Designing a minibinder against Omegavirus GrpE

The target is the nucleotide exchange factor GrpE from Omegavirus.

Target sequence: MSLSRPSTPRKEPERQQVDTRPPGADDLDPVTVEKRIQELVEALDAALLEWRALFRAHKEADRNFDQAYALAKINVDKDVPYNDRGQYATLETMDEREAKDIALEAFKYAEERLDAIKKALSAWQSLSNSIRAAYLNAR

Starting binder: MDFEDIDFSDDDAALRALEELEEEVENALSSSGSGSDEAKQYAELLLRLIRILIRIRRRRRRRRR

Structure prediction before any mutation:
């Protein structure tokens, strides 16, 4: 009997960084190698989606800064001396510039992460192929 | 909810989505005390971005009045 509502179910697991280390000389267990490959494939799919989202966020922040700066120059307070209009626009758009910079940093992080996953997957797939070839040749 | 779900063409909808995303990331950070340092750094970077975007949109909304 459960008339009382249970606690809200936990949200999806937090974003975990998959281990992207390349295989070493002791990574010869085929079960472990295949498990690692599966983990990296799942991580690759997630990383591609995140890369796309952060690419769009970066481009949006970049466009938003350009627009905000142009509008600030156009709408400068008429009491501001003409030679100070650039300084006025800069001060009015410091948040938009910061957002542009942070979004670029986040996008670059996602891109580096995606590259690391691709490289790790390629290395573990090569090890898997070598293990398979060794089994076929061993008797 | 991810950044990809946010419709930036509607300022009020974008603000609500960003506020929801802020809460999700904050909850993930507080519940992942044993997560990797890299994952924590990334989540903190995302949180900084979300917060500045919220501030910009709130200021823009105030200026429309």
């Amino acid at each position: 009997m459960s008339l009382s509502r249970p606690s809200t179910p936990r949200k999806e697991p937090e974003r975990q960084q998959v281990d992207t280390r390349p295989p070493g000389a002791d990574d010869l267990d085929p079960v472990t190698v295949e498990k690692r490959i599966q983990e990296l494939v799942e991580a690759l799919d997630a990383a591609l989606l995140e890369w796309r989202a952060l690419f769009r966020a970066h481009k949006e922040a970049d466009r938003n800064f350009d627009q905000a700066y142009a509008l600030a120059k156009i709408n400068v307070d008429k009491d501001v001396p003409y030679n100070d209009r650039g300084q006025y626009a800069t001060l009015e758009t410091m948040d938009e510039r910061e957002a542009k910079d942070i979004a670029l940093e986040a996008f670059k992080y996602a891109e580096e992460r995606l590259d690391a996953i691709k490289k790790a997957l390629s290395a573990w797939q090569s090890l898997s192929n070598s293990i398979r070839a060794a089994y076929l040749n061993a008797r | 909810m991810d950044f990809e779900d946010i419709d930036f063409s509607d300022d009020d909808a974008a603000l609500r989505a960003l506020e929801e995303l802020e809460e999700e990331v904050e909850n993930a950070l507080s519940s992942s005390g044993s997560g990797s340092d890299e994952a924590k750094q990334y989540a903190e970077l995302l949180l900084r971005l979300i917060r500045i975007l919220i501030r910009i949109r709130r200021r823009r909304r105030r200026r429309r009045r």

All structures and binding effects described here are computed rather than measured.

What happens when binder glutamate 4, in the opening loop, is changed to alanine? Result: the mutant ranks higher and becomes the current lead. Glu4 only grazes target Leu49 and Ala53, and alanine just brushes Ala53 and Arg56. Binder Asp2 also loses its salt bridge to target Arg15, so the contacts do not explain the gain.

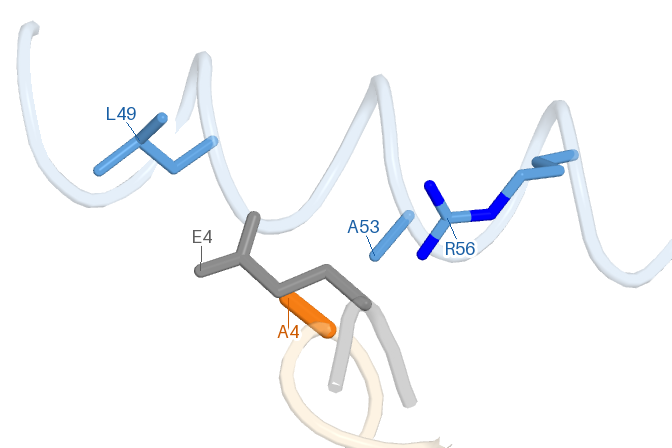
Glutamate 4 to alanine near target Leu49, Ala53 and Arg56, with the old side chain gray, the new one orange and target residues blue. These views use one predicted model apiece and draw its polar contacts as dashes; some don't hold up in repeat predictions, and the text doesn't count them.

How does arginine 55 to tyrosine fare, in the binder's second helix? Result: it is predicted to impair binding and is dropped. Arginine forms a salt bridge with target Asp95, whereas tyrosine merely rests against it. This acidic spot probably prefers a positive partner.

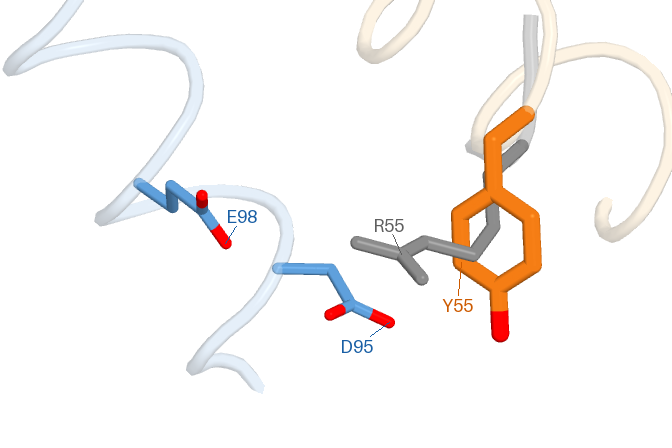
Arginine 55 to tyrosine, with target Asp95 and Glu98.

What about tyrosine 42 to leucine, earlier in that binder helix? Result: this mutant ranks lower and is set aside. Tyrosine hydrogen-bonds to target Glu50 and lies against Leu54 and Tyr109. Leucine touches target Leu54 and Ala106 but has no polar group to offer Glu50, which may account for the decline.

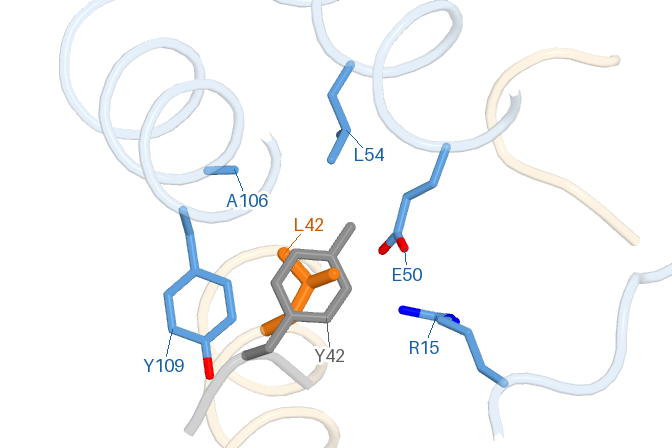
Tyrosine 42 to leucine, with target Glu50, Leu54, Ala106 and Tyr109.

And binder tyrosine 42 to arginine? Result: the mutation is predicted to improve binding and joins the lead. The hydrogen bond to target Glu50 becomes a salt bridge, and arginine still lies against Tyr109, though close to the like-charged Arg113. The binder shifts, and its Arg48 gains a salt bridge to target Glu105. Together, the variants at position 42 suggest that a long side chain able to bond with Glu50 matters more than hydrophobicity.

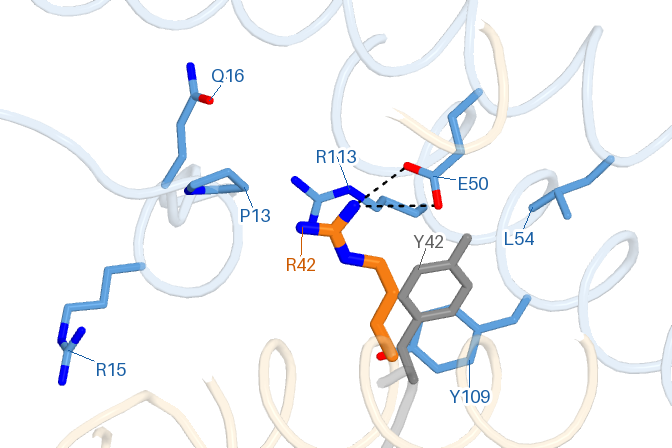
Tyrosine 42 to arginine, with target Glu50, Leu54, Tyr109 and Arg113.

What does arginine 48 to tyrosine do in the binder's second helix? Result: it ranks lower, so arginine stays. Tyrosine keeps the contact with target Ile102 and hydrogen-bonds to Glu98, but gives up the Glu105 salt bridge. The pose moves, and binder Glu38 loses its backbone hydrogen bond to target Tyr109. The new bond apparently cannot repay these losses.

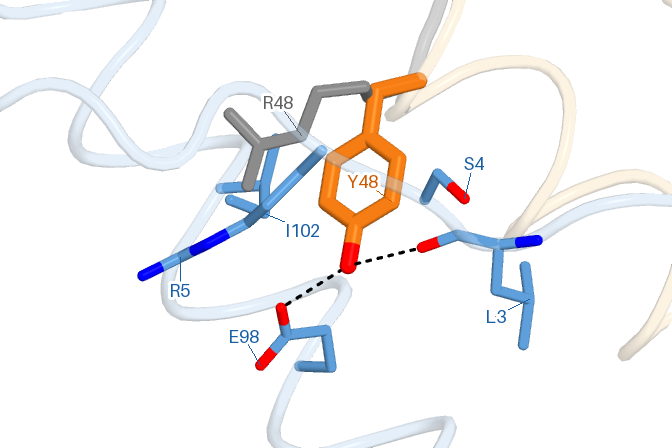
Arginine 48 to tyrosine, with target Glu98 and Ile102 and the old binder overlaid on the new pose.

Back in the binder's opening loop, what comes of phenylalanine 8 to leucine? Result: predicted binding is greatly impaired, and the mutation is discarded. Phenylalanine only skims target Glu60, while leucine settles against Ala57. These contacts do not explain so large a fall, although the ring might help shape the loop.

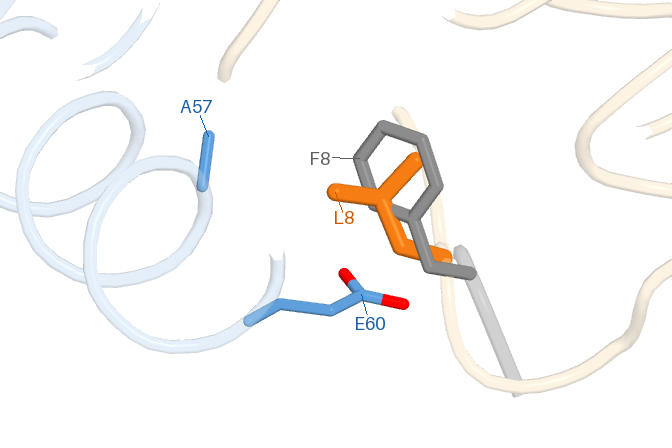
Phenylalanine 8 to leucine, with target Ala57 and Glu60.

Suppose the binder takes phenylalanine 8 to arginine along with arginine 60 to phenylalanine? Result: the pair ranks far below the current lead and is rejected. Arg8 finds no lasting contact. Near the end of the second helix, Phe60 gives up arginine's hydrogen bond to target Asn64 and hardly reaches Glu96. The pose shifts, and binder Arg57 loses its salt bridge to target Glu60. Either mutation could be responsible.

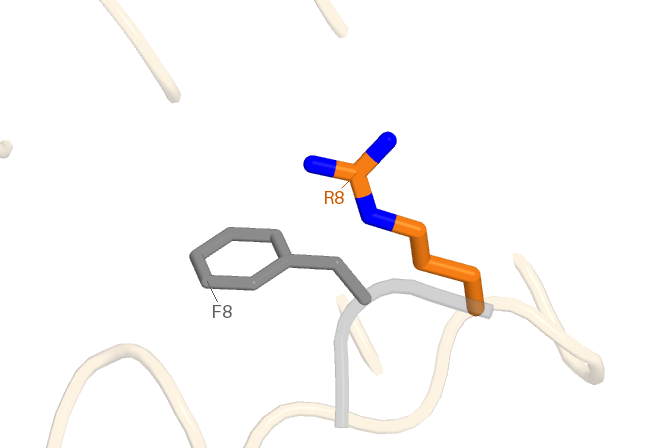
Phenylalanine 8 to arginine, with the old binder overlaid on the new pose and no target residue near enough to draw.

How does the binder respond to valine 25 to tyrosine, alanine 39 to leucine and isoleucine 52 to threonine together? Result: the mutant ranks lower and is not kept. Position 25, in the first helix, makes no steady target contact either way, while Leu39 newly reaches target Gln17. Ile52 lies against target Asp95, Ala99 and Ile102; the smaller, polar threonine touches Glu98 and Ala99. Poorer hydrophobic cover is a possible cause, but no mutation is isolated.

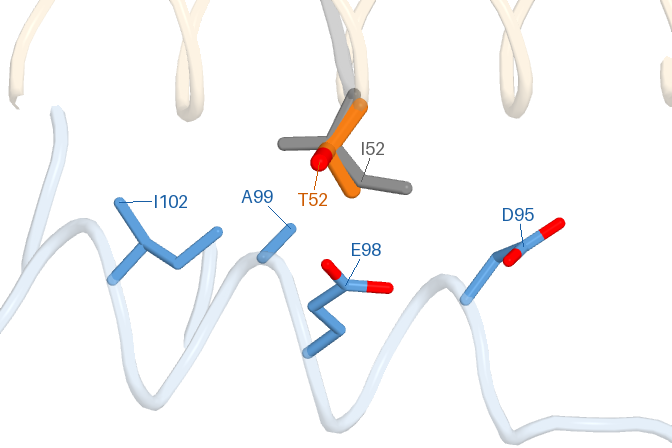
Isoleucine 52 to threonine, with target Asp95, Glu98, Ala99 and Ile102.

What if the binder combines phenylalanine 8 to tyrosine, arginine 16 to glutamate and leucine 53 to phenylalanine? Result: the combination is predicted to improve binding, and all three are carried forward. Tyr8 turns a glancing touch into packing against target Ala57 and Glu60. Position 16, in the first helix, has no steady target contact before or after. Leu53 has none either, but Phe53 reaches from the second helix to target Ala57, Ala61 and Ala99. Small alanines plausibly leave room for rings, though the credit cannot be divided.

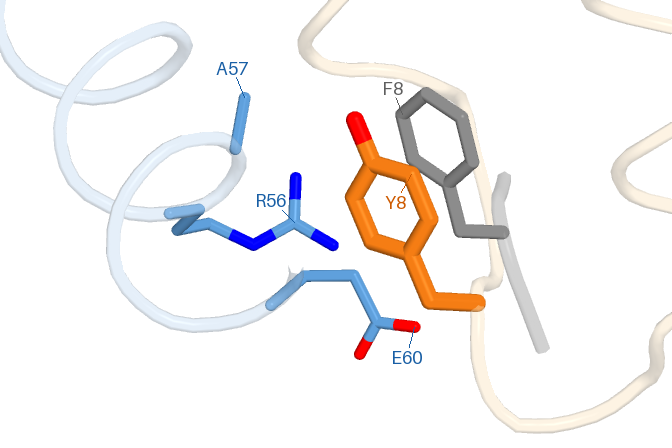
Phenylalanine 8 to tyrosine, with target Arg56, Ala57 and Glu60.

What follows from phenylalanine 3 to tyrosine, arginine 42 to methionine and arginine 48 to tyrosine in the binder? Result: this mutant ranks much lower and is abandoned. It cannot be placed reliably, so its contacts are unknown. In the lead, Phe3 rests on target Leu54, while the arginines pair with Glu50 and Glu105. Removing both salt bridges is a plausible cause, but the added hydroxyl at position 3 may contribute.

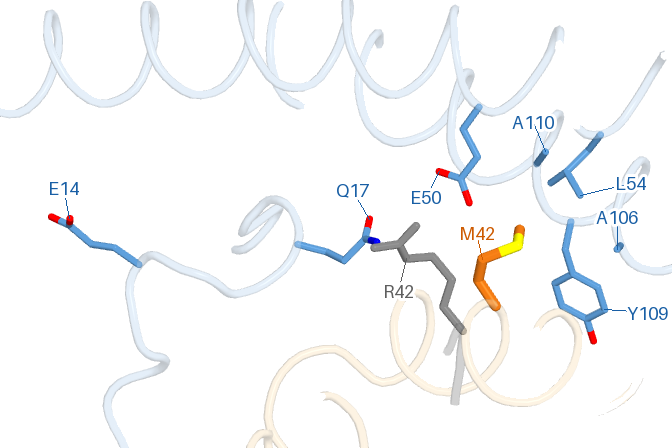
Arginine 42 to methionine, with target Glu50, Leu54, Ala106 and Tyr109.

What is the effect of leucine 49 to asparagine, midway along the binder's second helix? Result: it is predicted to impair binding severely, and leucine is retained. Leu49 sits against target Ile102 and Ala103, whereas the mutant has no dependable pose. A polar amide is probably costly to bury against this nonpolar patch.

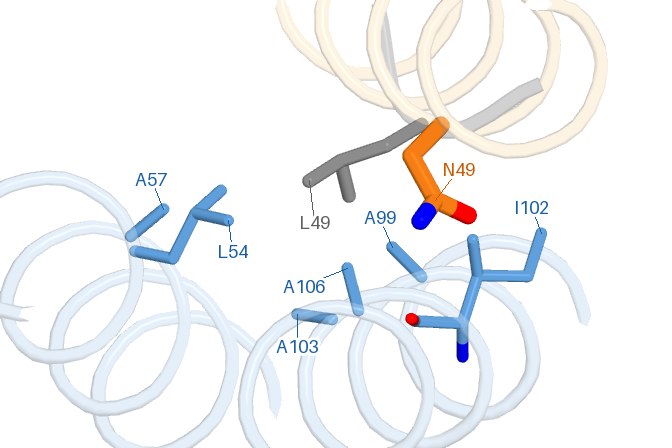
Leucine 49 to asparagine, with target Ile102 and Ala103 and the mutant overlaid on the earlier pose.

Where do binder alanine 39 to leucine and phenylalanine 53 to valine land? Result: they rank far lower, and neither is adopted. In the lead, Ala39 touches target Gln17 and Phe53 spans target Ala57, Ala61 and Ala99; the mutant's placement is uncertain. Valine may be too short to cover those alanines, but Leu39, also present in an earlier lower-ranked mutant, could share the blame.

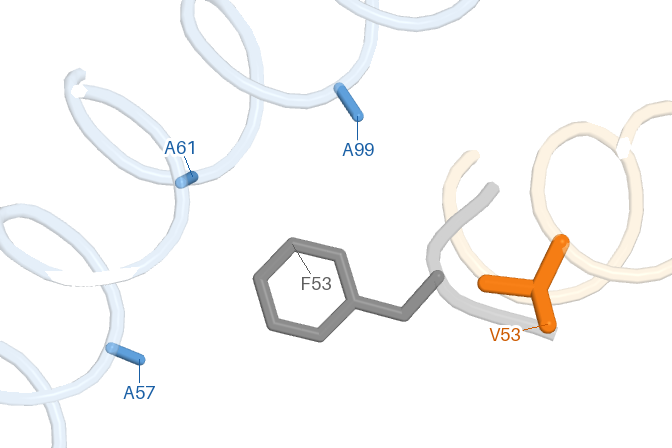
Phenylalanine 53 to valine, with target Ala57, Ala61 and Ala99.

How about leucine 46 to histidine with arginine 59 to lysine, both in the binder's second helix? Result: the mutant ranks higher and takes over as the current lead. Histidine keeps leucine's contact with target Leu54, and lysine preserves the salt bridges to Asp95 and Glu96. Binder Arg55 gains packing against target Asp95, while binder Ala4 loses a backbone hydrogen bond to target Arg56. These small differences do not clearly explain the gain.

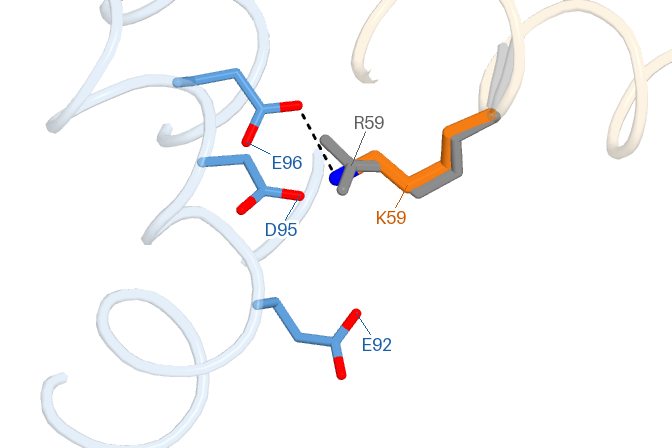
Arginine 59 to lysine, with target Glu92, Asp95 and Glu96.

What does glutamate 24 to arginine bring to the binder's first helix? Result: predicted binding is essentially unchanged, and the lead stands. Glutamate touches Thr8 in a target loop, while arginine holds no steady contact. That peripheral touch seems to contribute little.

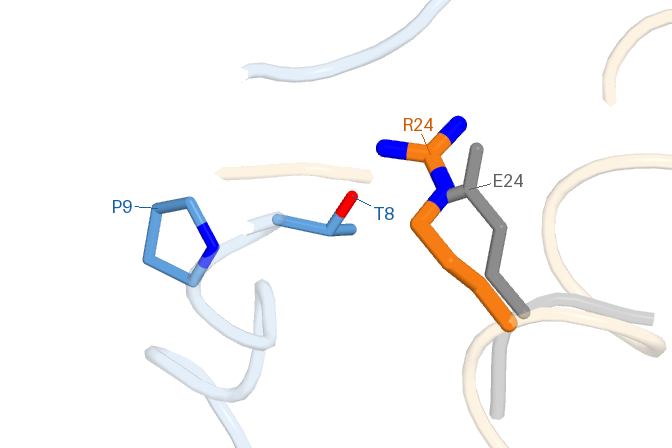
Glutamate 24 to arginine, with target Thr8 and Pro9.

What happens with binder asparagine 27 to glutamate, glutamate 38 to aspartate and glutamine 41 to alanine? Result: the mutant ranks about level with the lead and is not taken up. Positions 27 and 41 lack steady target contacts before and after. Early in the second helix, Asp38 keeps the backbone hydrogen bond to target Tyr109 and adds one to Gln17. Bonds involving backbone may depend little on side chain length.

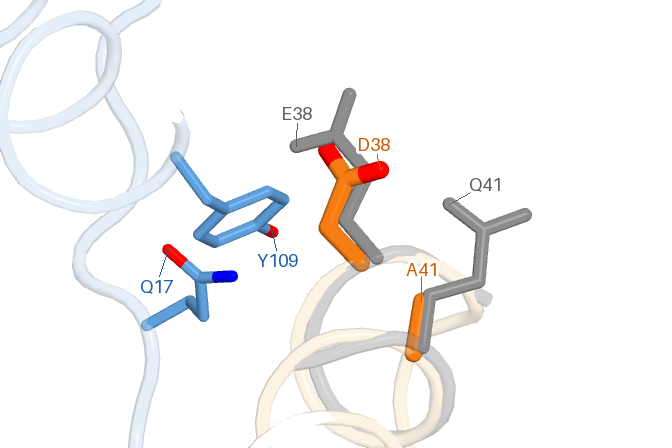
Glutamate 38 to aspartate and glutamine 41 to alanine, with target Gln17 and Tyr109.

And binder isoleucine 52 to valine? Result: the ranking hardly moves, so isoleucine remains. Valine keeps target Ala99 but trades Asp95 and Ile102 for Glu98, and binder Arg55 gains a salt bridge to that glutamate. Valine touches the same residues as threonine does, so the earlier triple mutant's decline more likely reflects threonine's polarity or the accompanying mutations than its size.

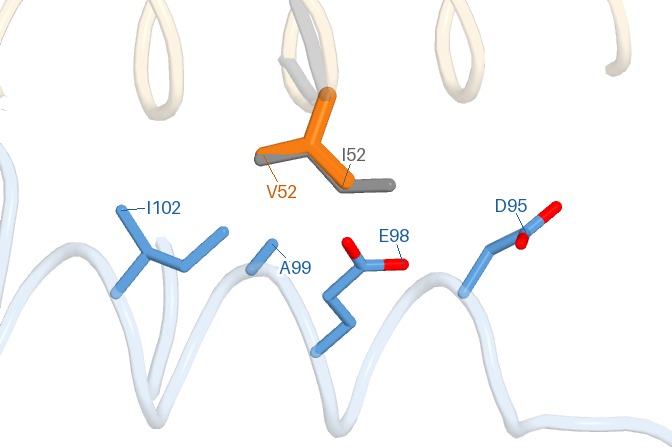
Isoleucine 52 to valine, with target Asp95, Glu98, Ala99 and Ile102.

The best design overall carries Ala4, Tyr8, Glu16, Arg42, His46, Phe53 and Lys59. It ranks far above the starting binder, and its interface is predicted with confidence.

Final binder: MDFADIDYSDDDAALEALEELEEEVENALSSSGSGSDEAKQRAELHLRLIRIFIRIRRKRRRRRR

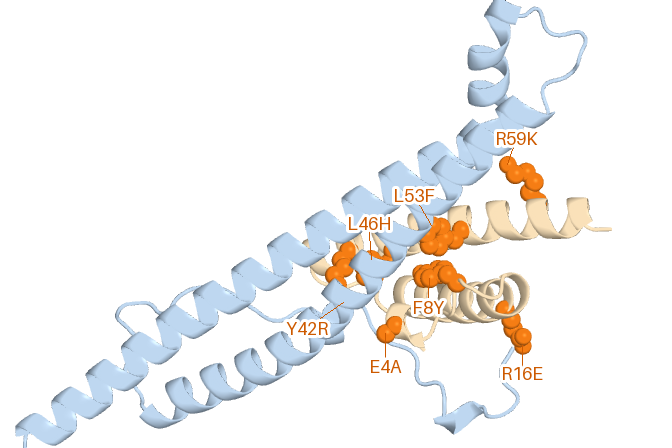
The final complex, with the target pale blue, the binder pale orange and side chains that differ from the start as orange spheres.

What, then, does this target want? The predictions favor a binder helix with a nonpolar center: Leu49 against target Ile102 and Ala103, isoleucine or valine at 52 against Ala99, and probably a large ring at 53 over Ala57, Ala61 and Ala99. An aromatic residue at binder loop position 8 appears suited to the neighboring Ala57 and Glu60.

Around that center, the predictions favor positive side chains facing the target's acids: binder Arg42 with Glu50, Arg48 with Glu105, Arg55 with Asp95, and lysine or arginine at 59 with Asp95 and Glu96. Binder Arg57 and Arg63 add salt bridges to target Glu60 and Glu92, though neither is tested by mutation. The changes to avoid, on these predictions, are trading the salt bridges at 48 or 55 for tyrosine, leaving target Glu50 without a polar partner, placing a polar residue at binder position 49, and removing the ring at 8.